# Designing a minibinder for an HTH gntR-type protein

The target is an HTH gntR-type domain-containing protein from Clostridia.

Target sequence: MAGRFDTATIKEQVYQILRRELVRQRYEPGEWLQENEIAERLNVSRSPVREALRMLTGEGLLVEIPKKGVYVRKLTEDKIRENFSIRCLLEVNAIQSLHDLQTEAAEALLACLSRECTAYPDRDPWEKQDEESLHALLMRLAGNETAVQIHKKLCDQLLLIRVSALSCQSDAERFLSEHAKIVQYILEGCLERAADLDRAHLLRTQELVLQYVCRK

Starting binder sequence: KKISLKEVIKRAIKRQYSEIVKVGGKDDEAEEIMAIVNDPDIDFTEKELLAAYLFLLVLFVRAKSEDEKKKR

Modelled complex:
């Protein structure tokens, strides 16, 4: 009975440790990670480390080069613009599909705004998955599961850069104004206005990310 | 059971007011909003209720920011 309290696999524990270290910038973008060094530091075999690194690669935080290893994703300016372009396309389409919104969806949108405000300034988006964000909720409400998965991968690829850029420059009143107005327009049935506002919001976020990256 | 959008917004208003009180205690502007929203003689539109809710979100952010300053 007592030995049955091992609740997570070694792989899952390694994954959580490495993910937290990545989010907290223990590793620089472009830095190579060594399986053997990680295994030694965490006092585990190389197999669970390899599996955790593959999970992080699948999330877009790391890049695997066969026979060379794994490094922390480093996005060029062009790749950042490409990422936000596709993300914007998906979100605008999702918003414009929200005709005749059910009251349960309206409740979810208002609850989302409240949760985002409640988490500030102690928000740690990396301990709470981005699934709670307004952007993710909009994608889920639109109901295209394929689009949801693509959108999630795009957001994950920007995770490390976005956290750094936004933590230095975001403020609660701007955040509240932009997200709250998007929700306001959706609930009023003004889907084109909501989509235009989300597009502008994403462009602002893109510019903050680019400013951060170009300073390096 | 299906509830109206007005009822959804009214529930959100009550929850958000409760959050304001938890963080900063009594807030005069929030109290005024609650008094107006709860006036039985006024039949608010969905747009008016939503505006009240959004204003309470702003008040919550202010209350939380001031609470953080006091803890410093």
């Amino acid at each position: 009975m007592a030995g049955r309290f091992d609740t997570a696999t070694i792989k899952e524990q390694v994954y959580q440790i490495l993910r937290r270290e990545l989010v907290r910038q223990r590793y620089e973008p472009g830095e190579w990670l060594q399986e053997n060094e990680i295994a030694e530091r965490l006092n585990v075999s190389r197999s669970p480390v390899r599996e955790a690194l593959r999970m992080l690669t699948g999330e877009g935080l790391l890049v695997e080069i066969p026979k060379k290893g794994v490094y922390v994703r480093k996005l060029t300016e062009d790749k950042i613009r490409e990422n936000f372009s596709i993300r914007c396309l998906l979100e605008v389409n999702a918003i414009q599909s929200l005709h005749d919104l059910q009251t349960e969806a309206a409740e979810a949108l208002l609850a989302c705004l409240s949760r985002e405000c409640t988490a500030y300034p102690d928000r740690d988006p990396w301990e709470k998955q981005d699934e709670e964000s307004l952007h993710a909720l909009l994608m889920r409400l639109a109901g295209n599961e394929t689009a949801v998965q693509i959108h999630k991968k795009l957001c994950d690829q920007l995770l490390l850069i976005r956290v750094s850029a936004l933590s230095c420059q975001s403020d609660a009143e701007r955040f509240l104004s932009e997200h709250a107005k998007i929700v306001q327009y959706i609930l009023e049935g003004c889907l084109e206005r909501a989509a235009d506002l989300d597009r502008a919001h994403l462009l602002r976020t893109q510019e903050l990310v680019l400013q951060y990256v170009c300073r390096k | 059971k299906k509830i109206s959008l007005k009822e959804v917004i009214k529930r959100a208003i009550k929850r958000q007011y409760s959050e304001i009180v938890k963080v900063g205690g009594k807030d005069d502007e929030a109290e005024e909003i609650m008094a107006i929203v709860n006036d039985p003689d006024i039949d608010f539109t969905e747009k008016e209720l939503l505006a009240a809710y959004l204003f309470l979100l702003v008040l919550f952010v202010r209350a939380k920011s001031e609470d953080e300053k006091k803890k410093r």

Every structure and outcome here is a computed prediction, not a laboratory measurement.

## The target surface from Glu107 to Leu187

Could L5I/R15K/L50M cost the binder some of its grip? Yes, the predicted grip loosens, so the starting sequence remains the working design. There, binder Arg15 forms a salt bridge with target Glu107, binder Leu50 rests on target Gln184 and Leu187, and binder Leu5 only grazes the surface. The substitutions are conservative, but the mutant cannot be placed reliably, leaving the cause open.

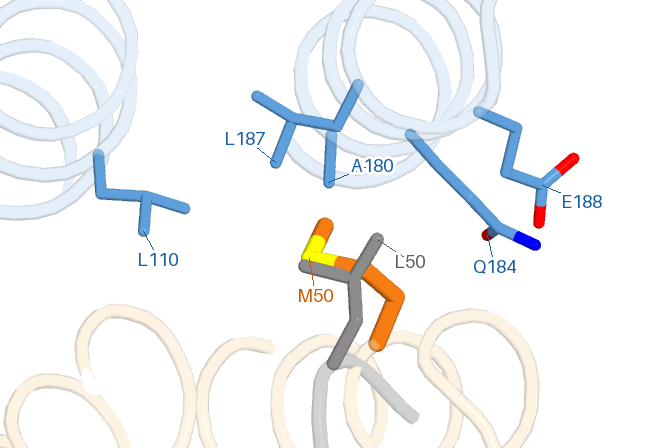
Binder mutation L50M, with the old side chain gray, the new one orange and target residues, including Gln184 and Leu187, blue. These views use one predicted model apiece and draw its polar contacts as dashes; only those that persist from model to model count as bonds in the text.

True or false: L50A would cost the binder some of its binding. True, predicted binding drops. The new contacts are uncertain, but alanine's methyl group is probably too short to replace leucine against target Gln184 and Leu187.

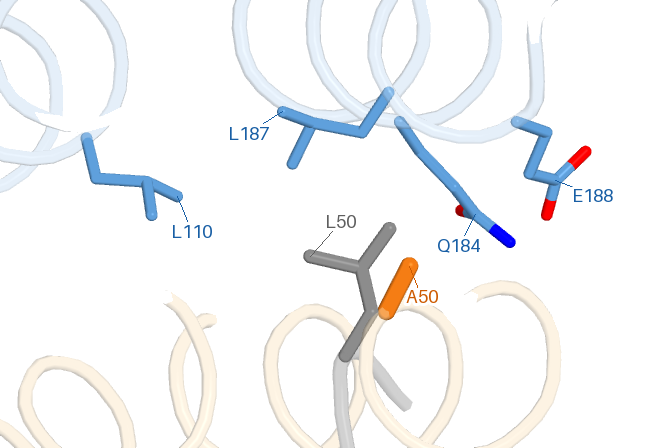
L50A near target Leu110, Gln184 and Leu187.

How would binding shift if the binder took on K2L/V8I/L57N? It is predicted to weaken. Binder Lys2 hardly reaches the target, while Val8 meets target Glu107 and Leu57 covers target Leu113 and Cys117. Polar asparagine may suit that last, nonpolar patch poorly, though with three mutations and no dependable structure this is only an inference.

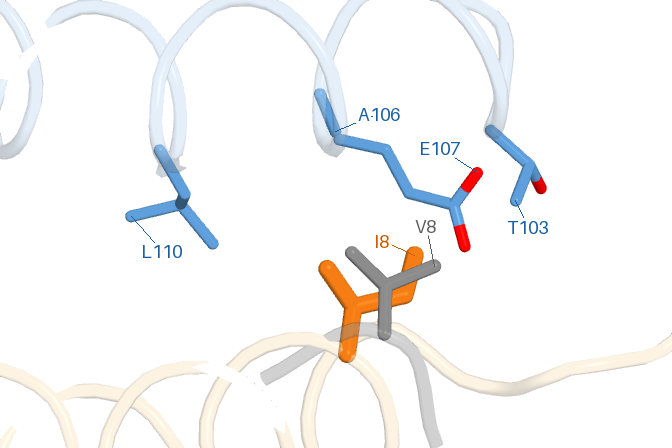
V8I near target Ala106 and Glu107.

## The target loop at Pro121 and the interface's ends

Could L50A/V61H/K64Y loosen the binder's hold? Yes, the modelled hold slackens, with no clear binding arrangement. L50A is already unfavorable alone, so the other mutations are hard to judge. They replace binder Val61, which skims target Cys117 and Leu176, and binder Lys64, which hydrogen-bonds to the target backbone at Thr118 and Tyr120.

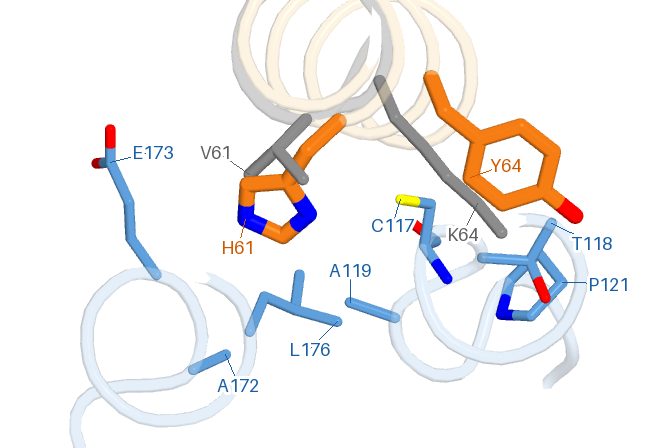
K64Y and V61H near target Cys117, Thr118 and Pro121.

True or false: V8I/R15I/K64M would sacrifice some binding. True, computed binding falls. The complex is uncertain, but isoleucine cannot keep binder Arg15's salt bridge, nor methionine the hydrogen bonds donated by binder Lys64. Either loss could matter, as could V8I's extra bulk against target Glu107.

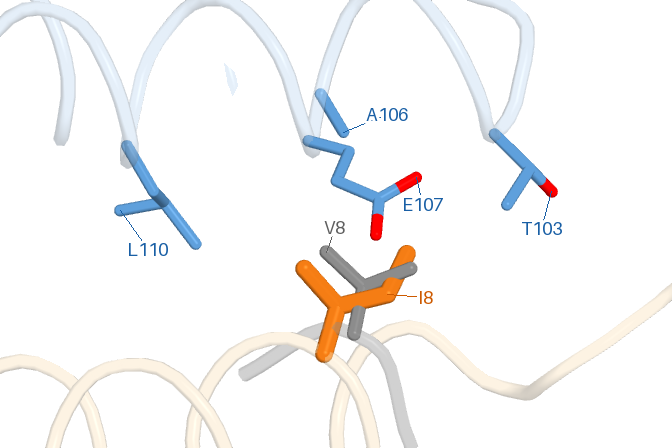
V8I beside target Thr103, Glu107 and Leu110.

How would binding respond to K2H/V61W/K64I? It is expected to weaken. Two marginal binder contacts become aromatic, and isoleucine removes the amine that binder Lys64 offers the target backbone. Without a trustworthy placement, these effects cannot be separated.

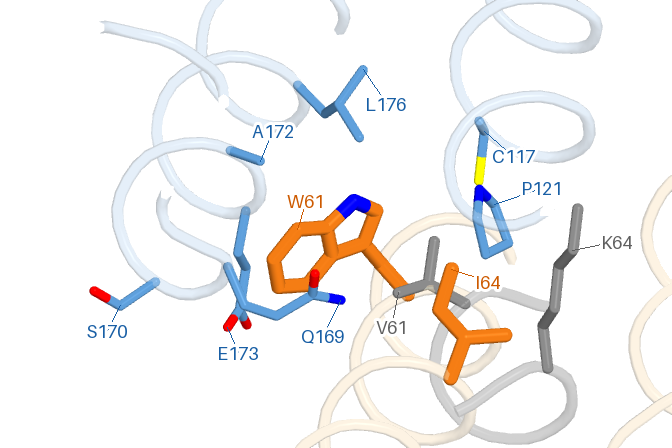
V61W and K64I near target Cys117, Pro121 and Leu176.

Could K2S/L5A/L50F cost the binder some grip? Yes, the predicted grip loosens greatly, and the starting sequence is still the working design. Two lightly touching binder residues shrink, while a rigid ring replaces the leucine against target Gln184 and Leu187. No reliable complex emerges, but setbacks with alanine, methionine and phenylalanine suggest that leucine's particular shape matters.

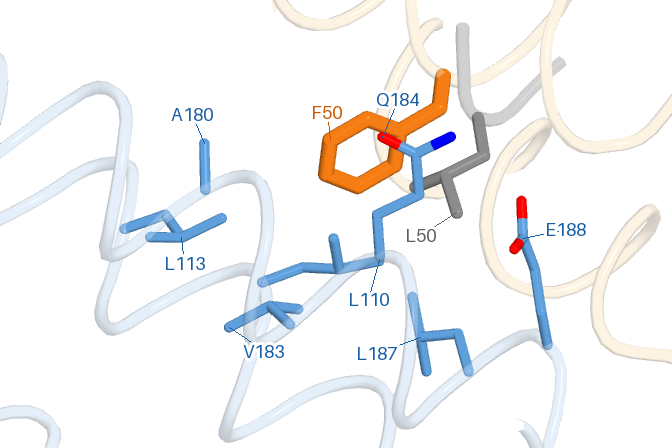
L50F near target Ala180, Gln184 and Leu187.

## The target's Leu110 and Leu113 patch and its borders

True or false: Y53F would cost the binder some binding. False, it gains predicted binding and becomes the working design. Binder Tyr53 lies against target Leu110 and hydrogen-bonds to its backbone. Phenylalanine gives up that bond but contacts both target Leu110 and Leu113. Only a hydroxyl is removed, so the patch seems to prefer a nonpolar ring, perhaps because the bond does not repay the cost of taking the hydroxyl out of water.

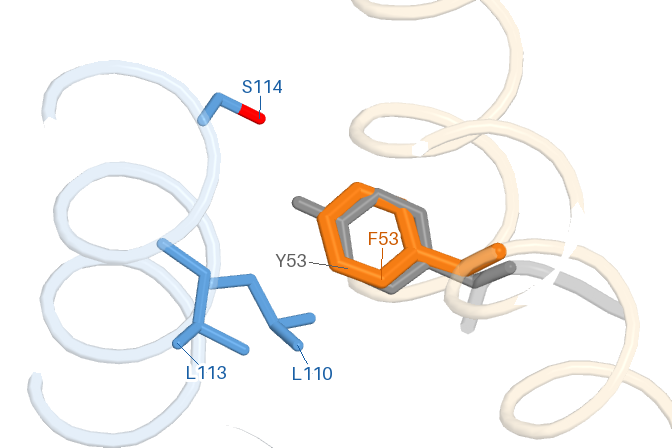
Y53F near target Leu110, Leu113 and Ser114.

How would binding shift with K2L/L57K/E68M? It is predicted to weaken sharply, leaving no credible arrangement. Binder Lys2 has no steady partner and binder Glu68 only brushes target Pro121, so suspicion falls on L57K, which would put a charge against target Leu113 and Cys117. That fits the asparagine result, although neither substitution is tested alone.

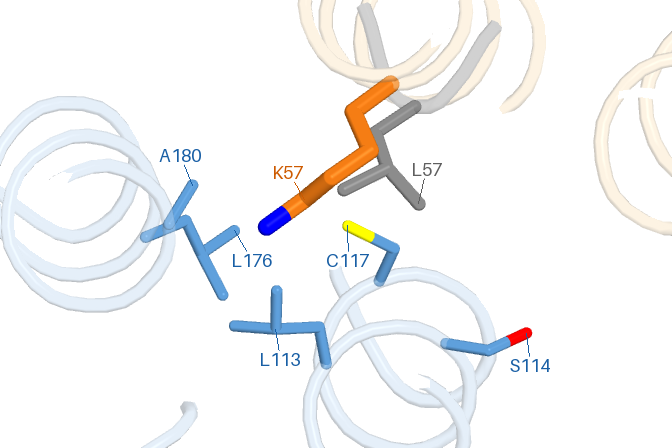
L57K near target Leu113, Cys117 and Leu176.

Could K2D/A12S/K47M weaken the binder's hold? Yes, the computed hold weakens. Binder Asp2 finds no steady partner, Ser12 keeps alanine's contact with target Leu110, and Met47 lies more fully against target Glu188 than lysine does. Binder Val61 and Lys64 gain contacts, while binder Leu54 loses its packing against target Ala180. A hydroxyl beside leucine may be costly, but these mixed changes do not clearly explain the decline.

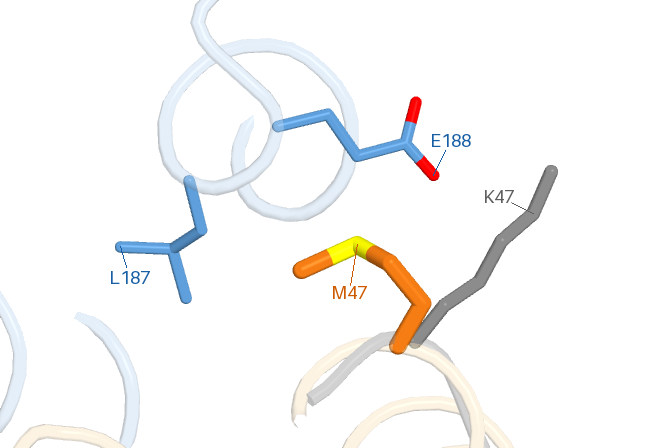
K47M near target Leu187 and Glu188.

True or false: I9L/A12L/L50H would forfeit some binding. True, and the predicted loss is large. Binder Ile9 grazes target Leu110 and binder Ala12 sits against it, so enlarging the alanine might cause crowding. Histidine also replaces binder Leu50 with a polar ring. Both explanations are tentative because the mutant's position is unresolved.

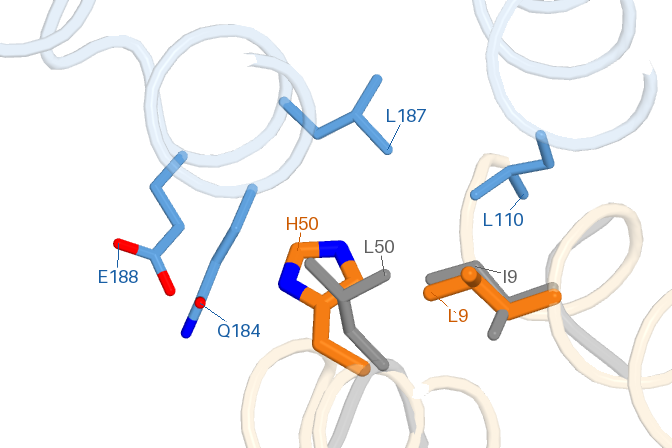
L50H and I9L, overlaid on the earlier design's pose, near target Leu110, Gln184 and Leu187.

How would binding change with K47A alone? It is expected to weaken. Lysine and alanine both make only glancing contact with target Glu188, so the contacts offer no explanation. Losing a longer-range attraction between opposite charges is one possibility.

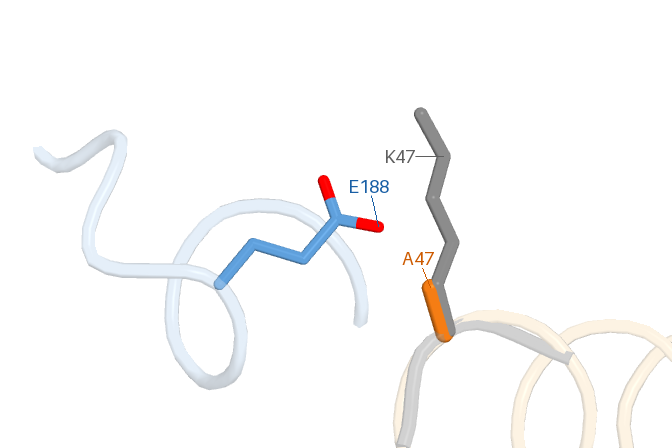
K47A beside target Glu188.

Could V8G/F53V/V61L erode the binder's grip? Yes, the modelled grip loosens severely, so Y53F remains the only mutation kept. In the working design, binder Val8 meets target Ala106 and Glu107, Phe53 covers the two target leucines, and Val61 meets target Tyr120 and Glu173. The new arrangement is unclear, but shrinking the first two probably removes packing, and glycine tends to destabilize helices.

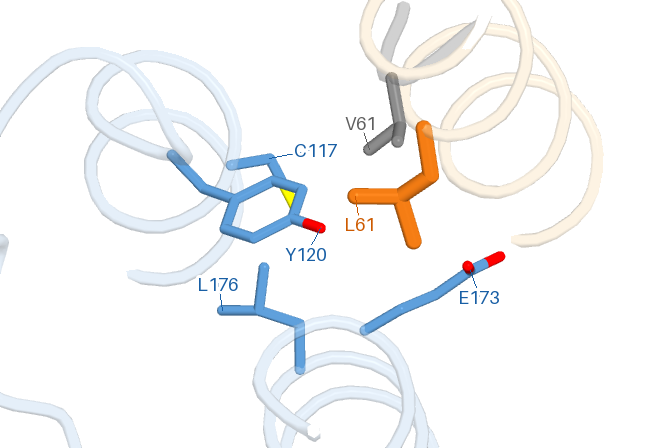
V61L near target Cys117, Tyr120 and Glu173.

## The target helix bearing Glu173 and its neighbors

True or false: S4T/E46I/V58L would cost the binder some binding. False, predicted binding improves, and all three join the working design. Binder Leu58 reaches target Glu173, whereas the shorter valine has no steady contact. Binder Thr4, like serine, skims target Thr103, and binder position 46 still lacks a stable partner. Elsewhere, binder Glu19 gains packing against target Thr118 as binder Leu54 loses it at target Gln184. Leucine's reach may help, but its share is not isolated.

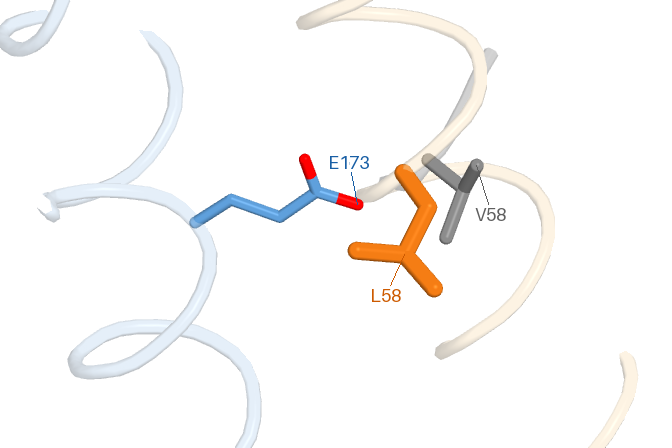
V58L beside target Glu173.

How would binding shift if the binder took on L5I/K47A/L54E? It is predicted to strengthen, and this becomes the working design. Both replaced leucines touch only lightly, whereas binder Ile5 settles against target Thr103 and Leu187, and binder Glu54 hydrogen-bonds to target Ser177 while resting on target Ala180. A carboxylate is a natural partner for serine's hydroxyl.

Binder Ala47 gives up the packing that lysine by now makes with target Glu188. Among other shifts, binder Ile9 and Ile46 engage target Leu187 as binder Leu50 leaves it. Since K47A alone is unfavorable in an earlier design, its companions may be outweighing it.

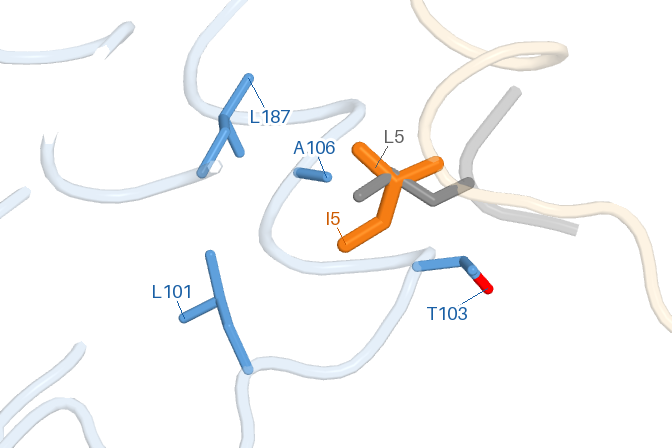
L5I near target Thr103, Ala106 and Leu187.

Could F53L/L58F/S65E cost the binder some of its hold? Yes, the predicted hold is far weaker. Binder Phe58 adds contact with target Ser177, and S65E trades a hydrogen bond to target Gln169 for one to target Tyr120. However, binder Leu53 only grazes target Leu110, binder positions 53 and 57 both lose target Leu113, and binder Arg62 loses its salt bridge to target Glu173. Together with the F53V design, this suggests that smaller side chains cannot replace the ring.

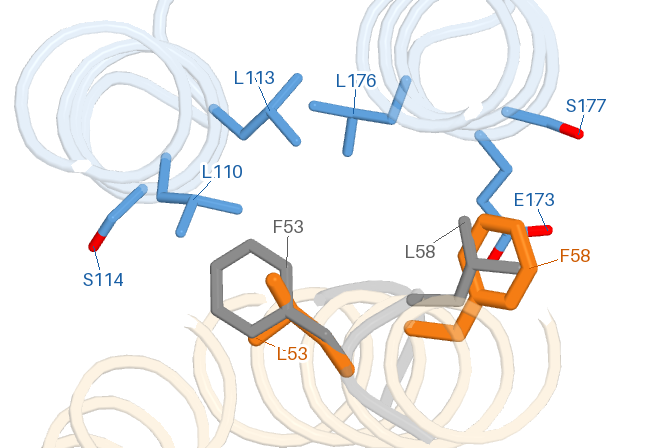
L58F and F53L near target Leu110, Leu113, Glu173 and Ser177.

True or false: I3P/F60H/K64Y would give up some binding. False, computed binding stays about the same, and the working design is unchanged. Binder position 3 still skims target Thr103, and binder His60 keeps phenylalanine's contacts with target Cys117 and Thr118. Binder Tyr64 leans on target Thr118, abandoning lysine's contact with target Pro121 and salt bridge to target Asp122. New contacts elsewhere, including a salt bridge from binder Lys2 to target Glu104, may compensate.

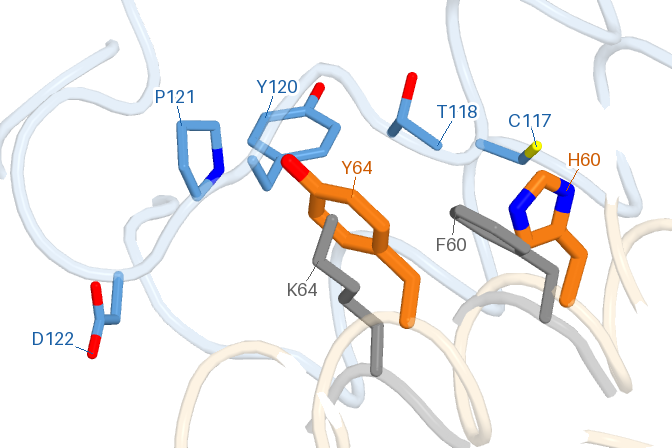
K64Y and F60H near target Cys117, Thr118, Pro121 and Asp122.

## The whole interface

The best design carries S4T/L5I/E46I/K47A/Y53F/L54E/V58L and is predicted to bind far better than the start.

Final binder sequence: KKITIKEVIKRAIKRQYSEIVKVGGKDDEAEEIMAIVNDPDIDFTIAELLAAFEFLLLLFVRAKSEDEKKKR

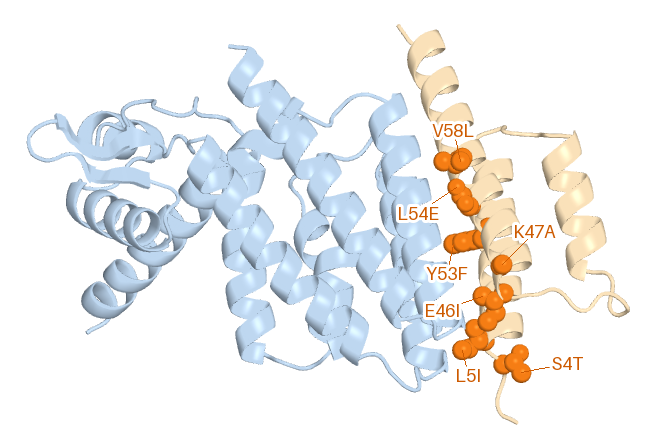
The final complex, with the target pale blue, the binder pale orange and side chains that differ from the start as orange spheres.

The predictions favor a nonpolar center: binder Phe53 and Leu57 over target Leu110, Leu113 and Cys117, flanked by a small Ala12 and a ring at binder position 60. Binder Leu50 meets target Gln184, binder Val8 meets target Glu107, and binder isoleucines 5, 9 and 46 gather around target Leu187. Among these, only Phe53 and Leu50 are supported by single mutations.

Around that center, the favored design pairs polar groups, joining binder Gln16, Glu54, Arg62, Lys64 and Ser65 to target Ser114, Ser177, Glu173, Asp122 and Gln169, respectively. Binder Leu58 adds packing against target Glu173.

On the binder, the predictions argue against a hydroxyl or smaller side chain at 53, polarity or charge at 57, and replacing Leu50, though much of that evidence comes from combined mutations. They favor adding contacts at the edges while keeping the central packing intact.